# A minibinder against 8-oxo-dGTP diphosphatase, edit by edit

The target is an 8-oxo-dGTP diphosphatase from Micrococcales, a type of enzyme that hydrolyses oxidized dGTP before it can enter DNA.

Target sequence: MTVVAALLVDDLVRPTRLLAARRSAPPELAGCWEFPGGKVEPGEDLVQALRRELREELGTELTLGDRLPAPHEEGWPLTGAWRMHLWWAVPQHRPEPLEDHDALRWLAPEDLHSVPWLRTNVAIVTAVAQRMLAG

The site lies near the C-terminal end of this sequence, and the binder is a 68-residue miniprotein that meets it with two helices and the loop between them.

Starting binder sequence: DKEEELKELIEKTERFLKYVVNAFPYLIKNGKGGDPEYVEEAVEILVEYIPKRLKQILEELKKILEKQ

On the target, the acidic pair E110 and D111 leads into a loop carrying H113 and W117, followed by a helical surface made of R119, V122, A123, T126, A129, Q130 and L133. Binder helix 1 lies along the acidic pair and the loop, while helix 2 follows the target from R119 to Q130. Throughout, residues numbered above 100 are the target's and all others are the binder's.

All structures and outcomes here come from computation, with nothing measured by experiment. Each candidate is made from the working design, meaning the best so far, and is compared with it.

## 1. A23K

Variant A23K has a far lower predicted affinity than the starting design. A23, on helix 1, rests its methyl group against target H113, and with lysine there the binder can no longer be placed reliably. The likely reading is that the helix approaches the target too closely to accommodate a long, charged side chain.

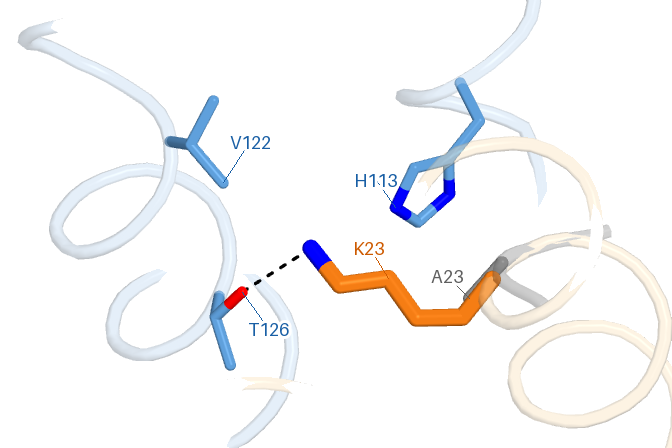
A23K beside target H113, V122 and T126, with the old side chain in gray, the new one in orange and target residues in blue. These views use one predicted model apiece and draw its polar contacts as dashes; some don't hold up in repeat predictions, and the text doesn't count them.

## 2. A23Y

Predicted binding by the A23Y variant trails that of the working design by a wide margin. An aromatic ring can in principle stack on a histidine, but replacing alanine's contact with H113 again leaves no dependable binding mode. Since lysine and tyrosine differ chemically and share bulk, size is the probable problem. Alanine stays.

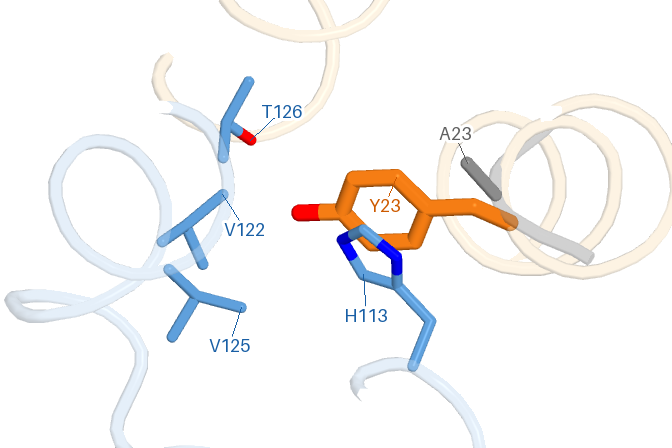
A23Y laid onto the earlier design's pose, with target H113, V122, V125 and T126.

## 3. K18R

With K18R, the candidate roughly matches the working design in the predictions. K18, on helix 1, lies against target E110 and forms a salt bridge with D111, and arginine does the same. Either long, positive side chain appears to suit this acidic patch, and lysine is retained.

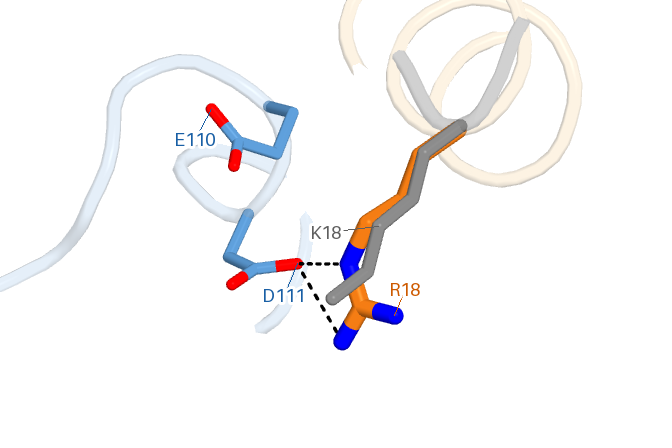
K18R next to target E110 and D111.

## 4. F24I

Variant F24I raises predicted affinity relative to the working design. Neither phenylalanine nor isoleucine at this helix 1 position keeps a steady contact with the target, but elsewhere Y19 gains a hydrogen bond to target Q130. The effect is presumably indirect, perhaps a change in the binder's own packing that adjusts how helix 1 sits. F24I is carried forward.

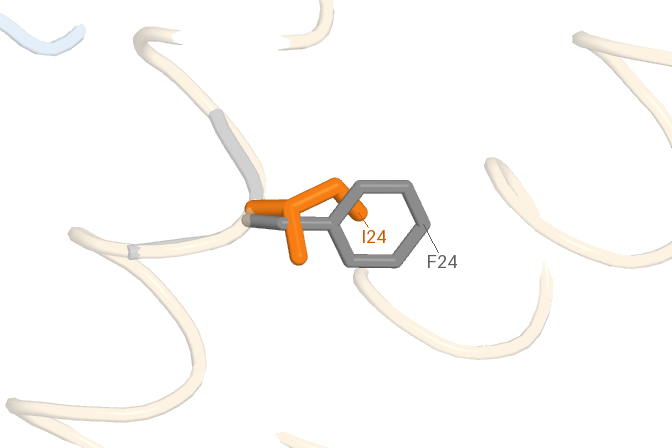
F24I, with no target residue close enough to be drawn.

## 5. K18N

Modelled binding by the K18N variant falls behind that of the working design. Asparagine still touches target E110 but, being neutral, cannot keep the salt bridge to D111. Farther away, Y26 loses its hydrogen bond to the W117 backbone, and E41 loses both its hydrogen bond and its packing with T126. Set beside K18R, this suggests that charge and reach here help seat the whole binder. The edit is dropped.

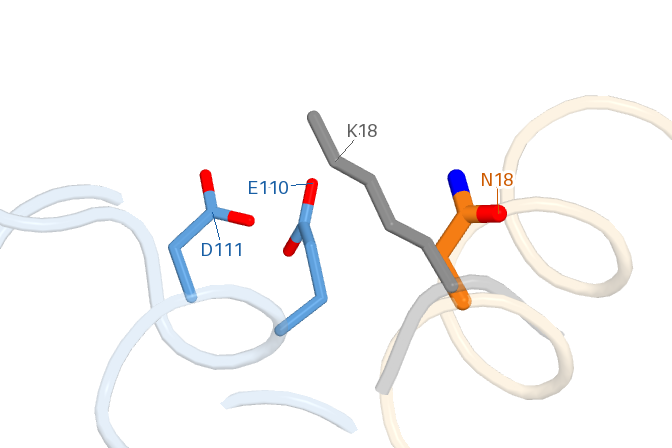
K18N next to target E110 and D111.

## 6. E41M

The E41M substitution stands about level with the working design in predicted binding. E41, on helix 2, lies across target V122, A123 and T126 and hydrogen-bonds to T126, whereas methionine touches only A123. Y26 picks up V122 and Y38 gains a hydrogen bond to the R119 backbone, but the N22 hydrogen bond to D111 and the E37 salt bridge to R119 disappear. Gains and losses seem to cancel, and the edit is not taken up.

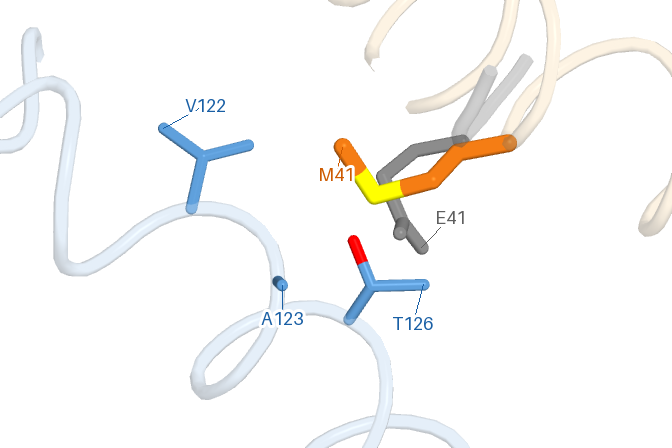
E41M with target V122, A123 and T126.

## 7. R15I

Variant R15I shows a large drop in predicted affinity relative to the working design. R15, on helix 1, leans on target E110, and the isoleucine variant has no convincing placement on the target. Although the arginine makes no salt bridge in the model, a flexible, positive side chain plausibly suits this acidic neighbor much better than a short, branched hydrocarbon. Arginine is kept.

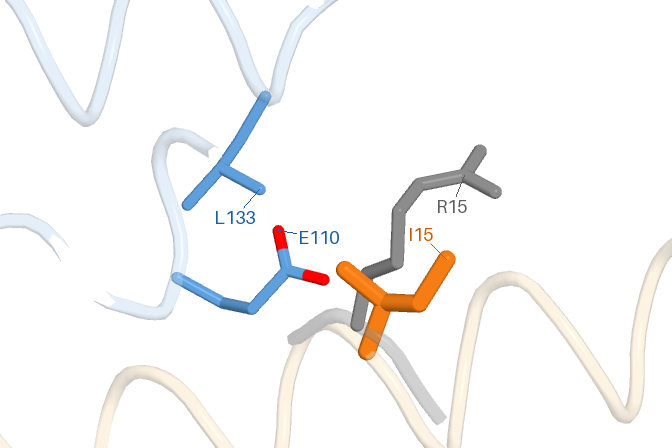
R15I near target E110 and L133.

## 8. Y49T

Binding by the Y49T variant is predicted to be weaker than that of the working design. Y49, on helix 2, lies against target Q130. Threonine keeps that contact and adds a hydrogen bond to Q130, but Y19 loses its own bond to the same glutamine. The new bond therefore only replaces an existing one, and the smaller side chain probably covers less surface than the ring. Tyrosine remains.

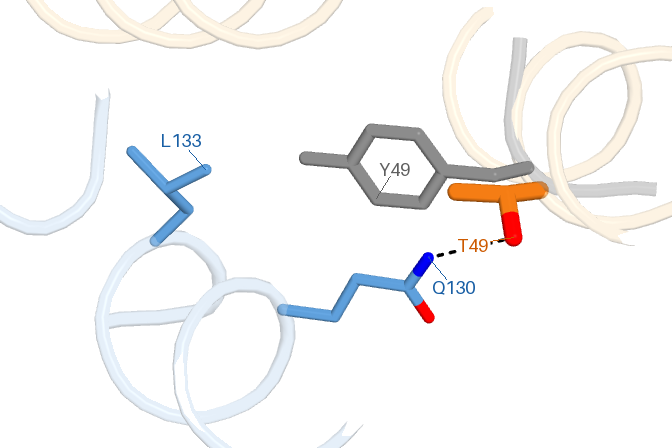
Y49T near target Q130 and L133.

## 9. Y19R

With Y19R, the candidate heavily underperforms the working design in the predictions. Y19 spreads from helix 1 across target E110, H113, A129, Q130 and L133, and hydrogen-bonds to Q130. With arginine, the binder's position becomes uncertain. A positive charge near E110 apparently cannot stand in for a broad ring on this partly nonpolar surface, and the edit is discarded.

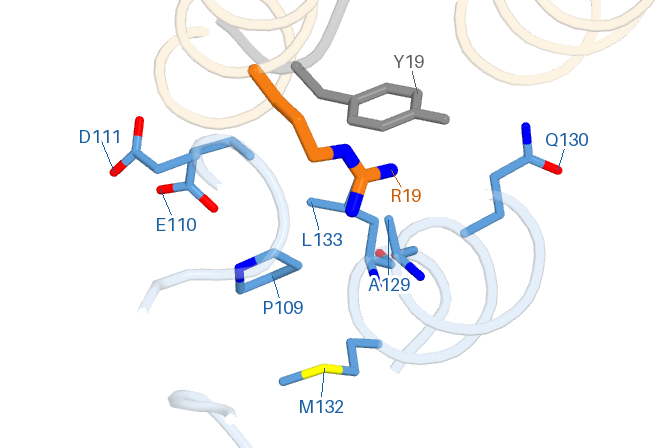
Y19R laid onto the earlier design's pose, among target residues including E110, A129, Q130 and L133.

## 10. P25S

Variant P25S has a far higher predicted affinity than the working design. Neither residue makes a lasting contact with the target, and the only change at the interface is that E41 stops touching V122, so the contacts do not explain the gain. Proline lacks the backbone NH used in helical hydrogen bonding, and serine may let helix 1 take a more suitable shape. The working design becomes F24I+P25S.

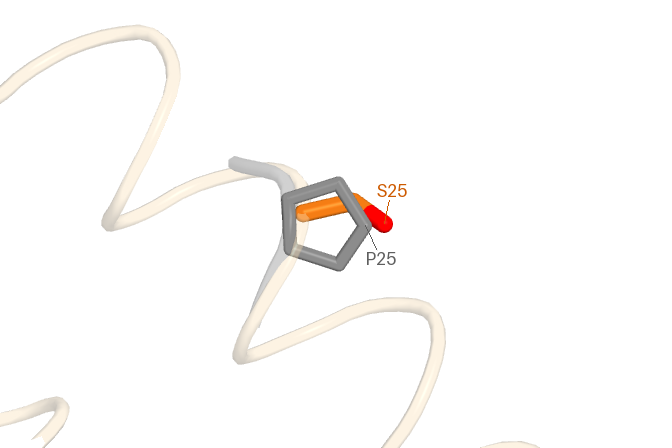
P25S, with no target residue near enough to be shown.

## 11. K18R

On this new background, computed binding by the K18R variant resembles that of the working design. Arginine keeps lysine's contact with target E110, though this time without the salt bridge to D111. That the loss costs so little suggests that a long, positive side chain near the acidic pair matters more than one particular pairing. Lysine stays.

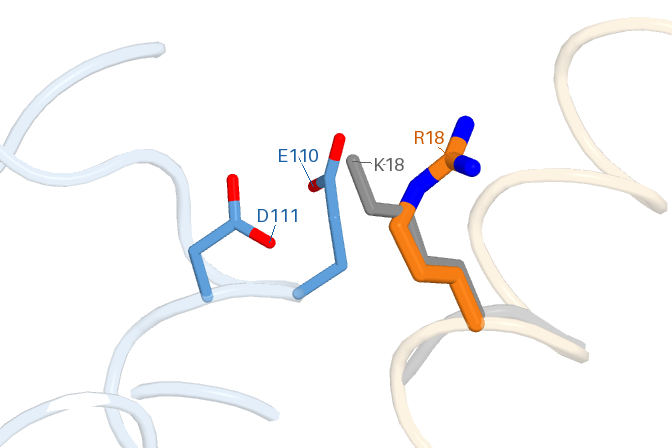
K18R beside target E110 and D111.

## 12. D35E

The D35E substitution is predicted to perform much like the working design. D35, in the binder's loop, touches target R119 and forms a salt bridge with it. The longer glutamate keeps the contact but loses the bridge, while E37 comes to rest against R119 and E41 regains V122. These shifts may offset one another, and aspartate is retained.

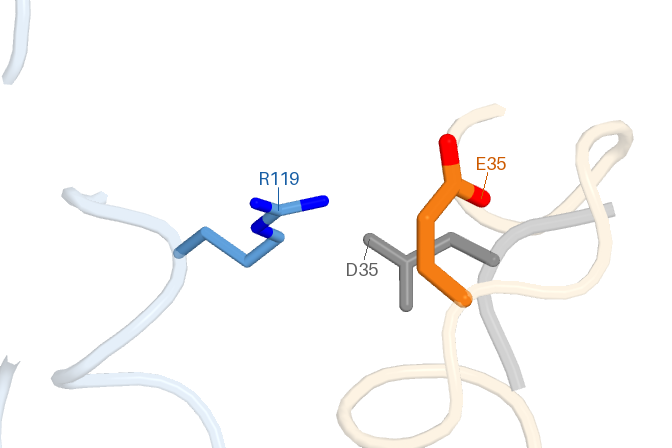
D35E beside target R119.

## 13. E41M

Variant E41M, now made on F24I+P25S, increases predicted affinity over the working design. Here E41 touches target A123 and hydrogen-bonds to T126. Methionine gives up that bond and lies against both V122 and A123, a nonpolar patch that should suit it. Y26 also reaches V122, while D35 no longer packs against R119, nor I45 against T126.

The same edit made little difference in candidate 6, where methionine missed V122. Those two candidates differ only by P25S, so the benefit seems to depend on that edit. The working design becomes F24I+P25S+E41M.

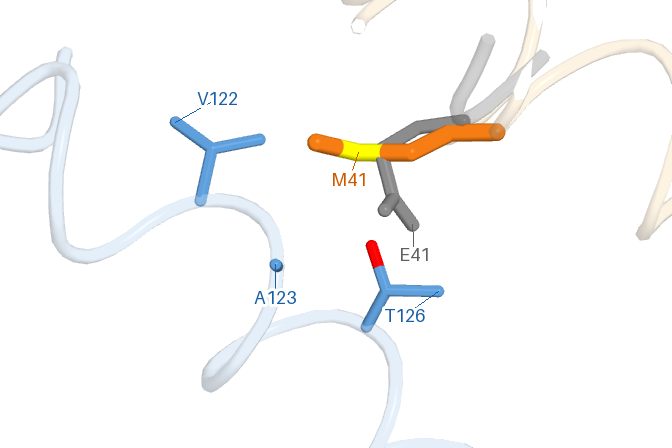
E41M beside target V122, A123 and T126.

## 14. Y38D

Predicted binding by the Y38D variant falls far short of the working design. Y38, on helix 2, covers target R119 and V122. Aspartate instead touches R119 and T120 and forms a salt bridge with R119. New hydrogen bonds link the backbones of N30 and G31 to R119, and Y19 to the T126 backbone.

However, D35 and E37 both lose their salt bridges to R119, and M41 leaves V122. The added polar contacts seem poor compensation for losing cover on V122 and displacing the arginine's existing partners. Tyrosine is kept.

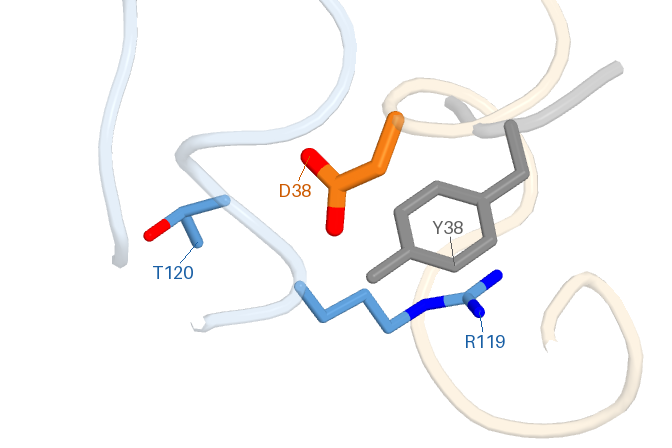
Y38D with the old binder laid onto the new pose, beside target R119 and T120.

## 15. L27H

With L27H, the candidate's predicted standing is about equal to that of the working design. L27, on helix 1, only grazes target V122, whereas histidine settles against H113 and V122. Meanwhile M41 trades V122 for T126. Contact appears to be redistributed with little net benefit, so leucine stays.

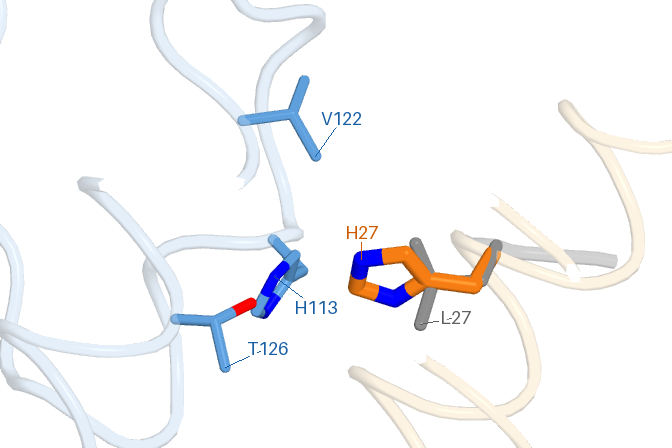
L27H with target H113, V122 and T126.

## 16. R15K

Variant R15K has a predicted affinity close to that of the working design. Lysine rests on target E110 just as arginine does. Together with R15I, this points to a preference for a long, flexible, positive side chain, although these variants do not separate charge from shape. The edit is not carried forward.

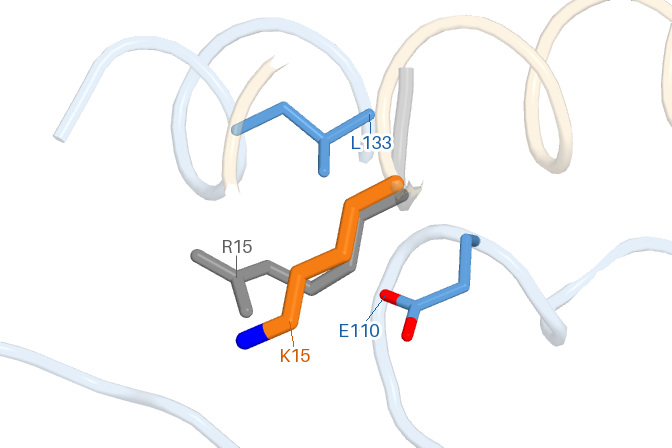
R15K near target E110 and L133.

## The final design and what the target wants

The best design overall is F24I+P25S+E41M, from candidate 13. It is predicted to bind far better than the starting design, and its interface is modelled with confidence.

Final binder sequence: DKEEELKELIEKTERFLKYVVNAISYLIKNGKGGDPEYVEMAVEILVEYIPKRLKQILEELKKILEKQ

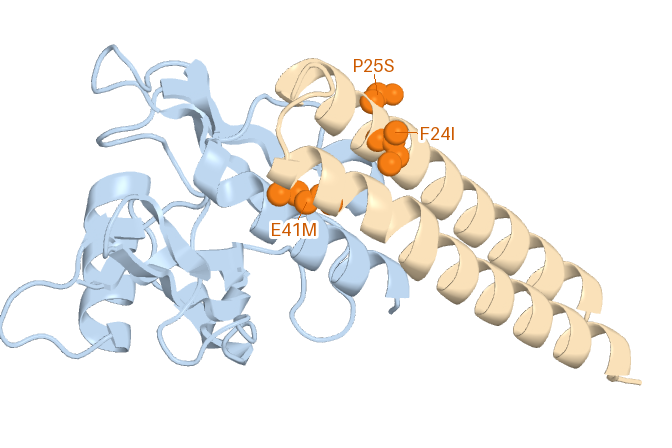
The whole final complex, with the target in pale blue, the binder in pale orange and the side chains that differ from the start as orange spheres.

On helix 1, the predictions favor tyrosine at 19, spanning the target from E110 and H113 to Q130 and L133, and a side chain as small as alanine at 23, against H113. Positions 15 and 18 suit lysine or arginine, facing the acidic patch of E110 and D111. N22 and Y26 hydrogen-bond to the target backbone at E110 and W117 respectively, though neither was varied.

In the loop and helix 2, the favored arrangement has acidic residues at 35 and 37 around target R119, tyrosine at 38 over R119 and V122, and tyrosine at 49 against Q130. Methionine at 41 suits V122 and A123 once serine occupies 25. Isoleucine at 24 and serine at 25 are favored without any steady target contact, so positions behind the interface deserve attention too.

The predictions argue against bulk at 23, against short, uncharged side chains at 15 and 18, and against exchanging the rings at 19, 38 and 49 for charged or small polar residues, even where the exchange brings a new hydrogen bond or salt bridge.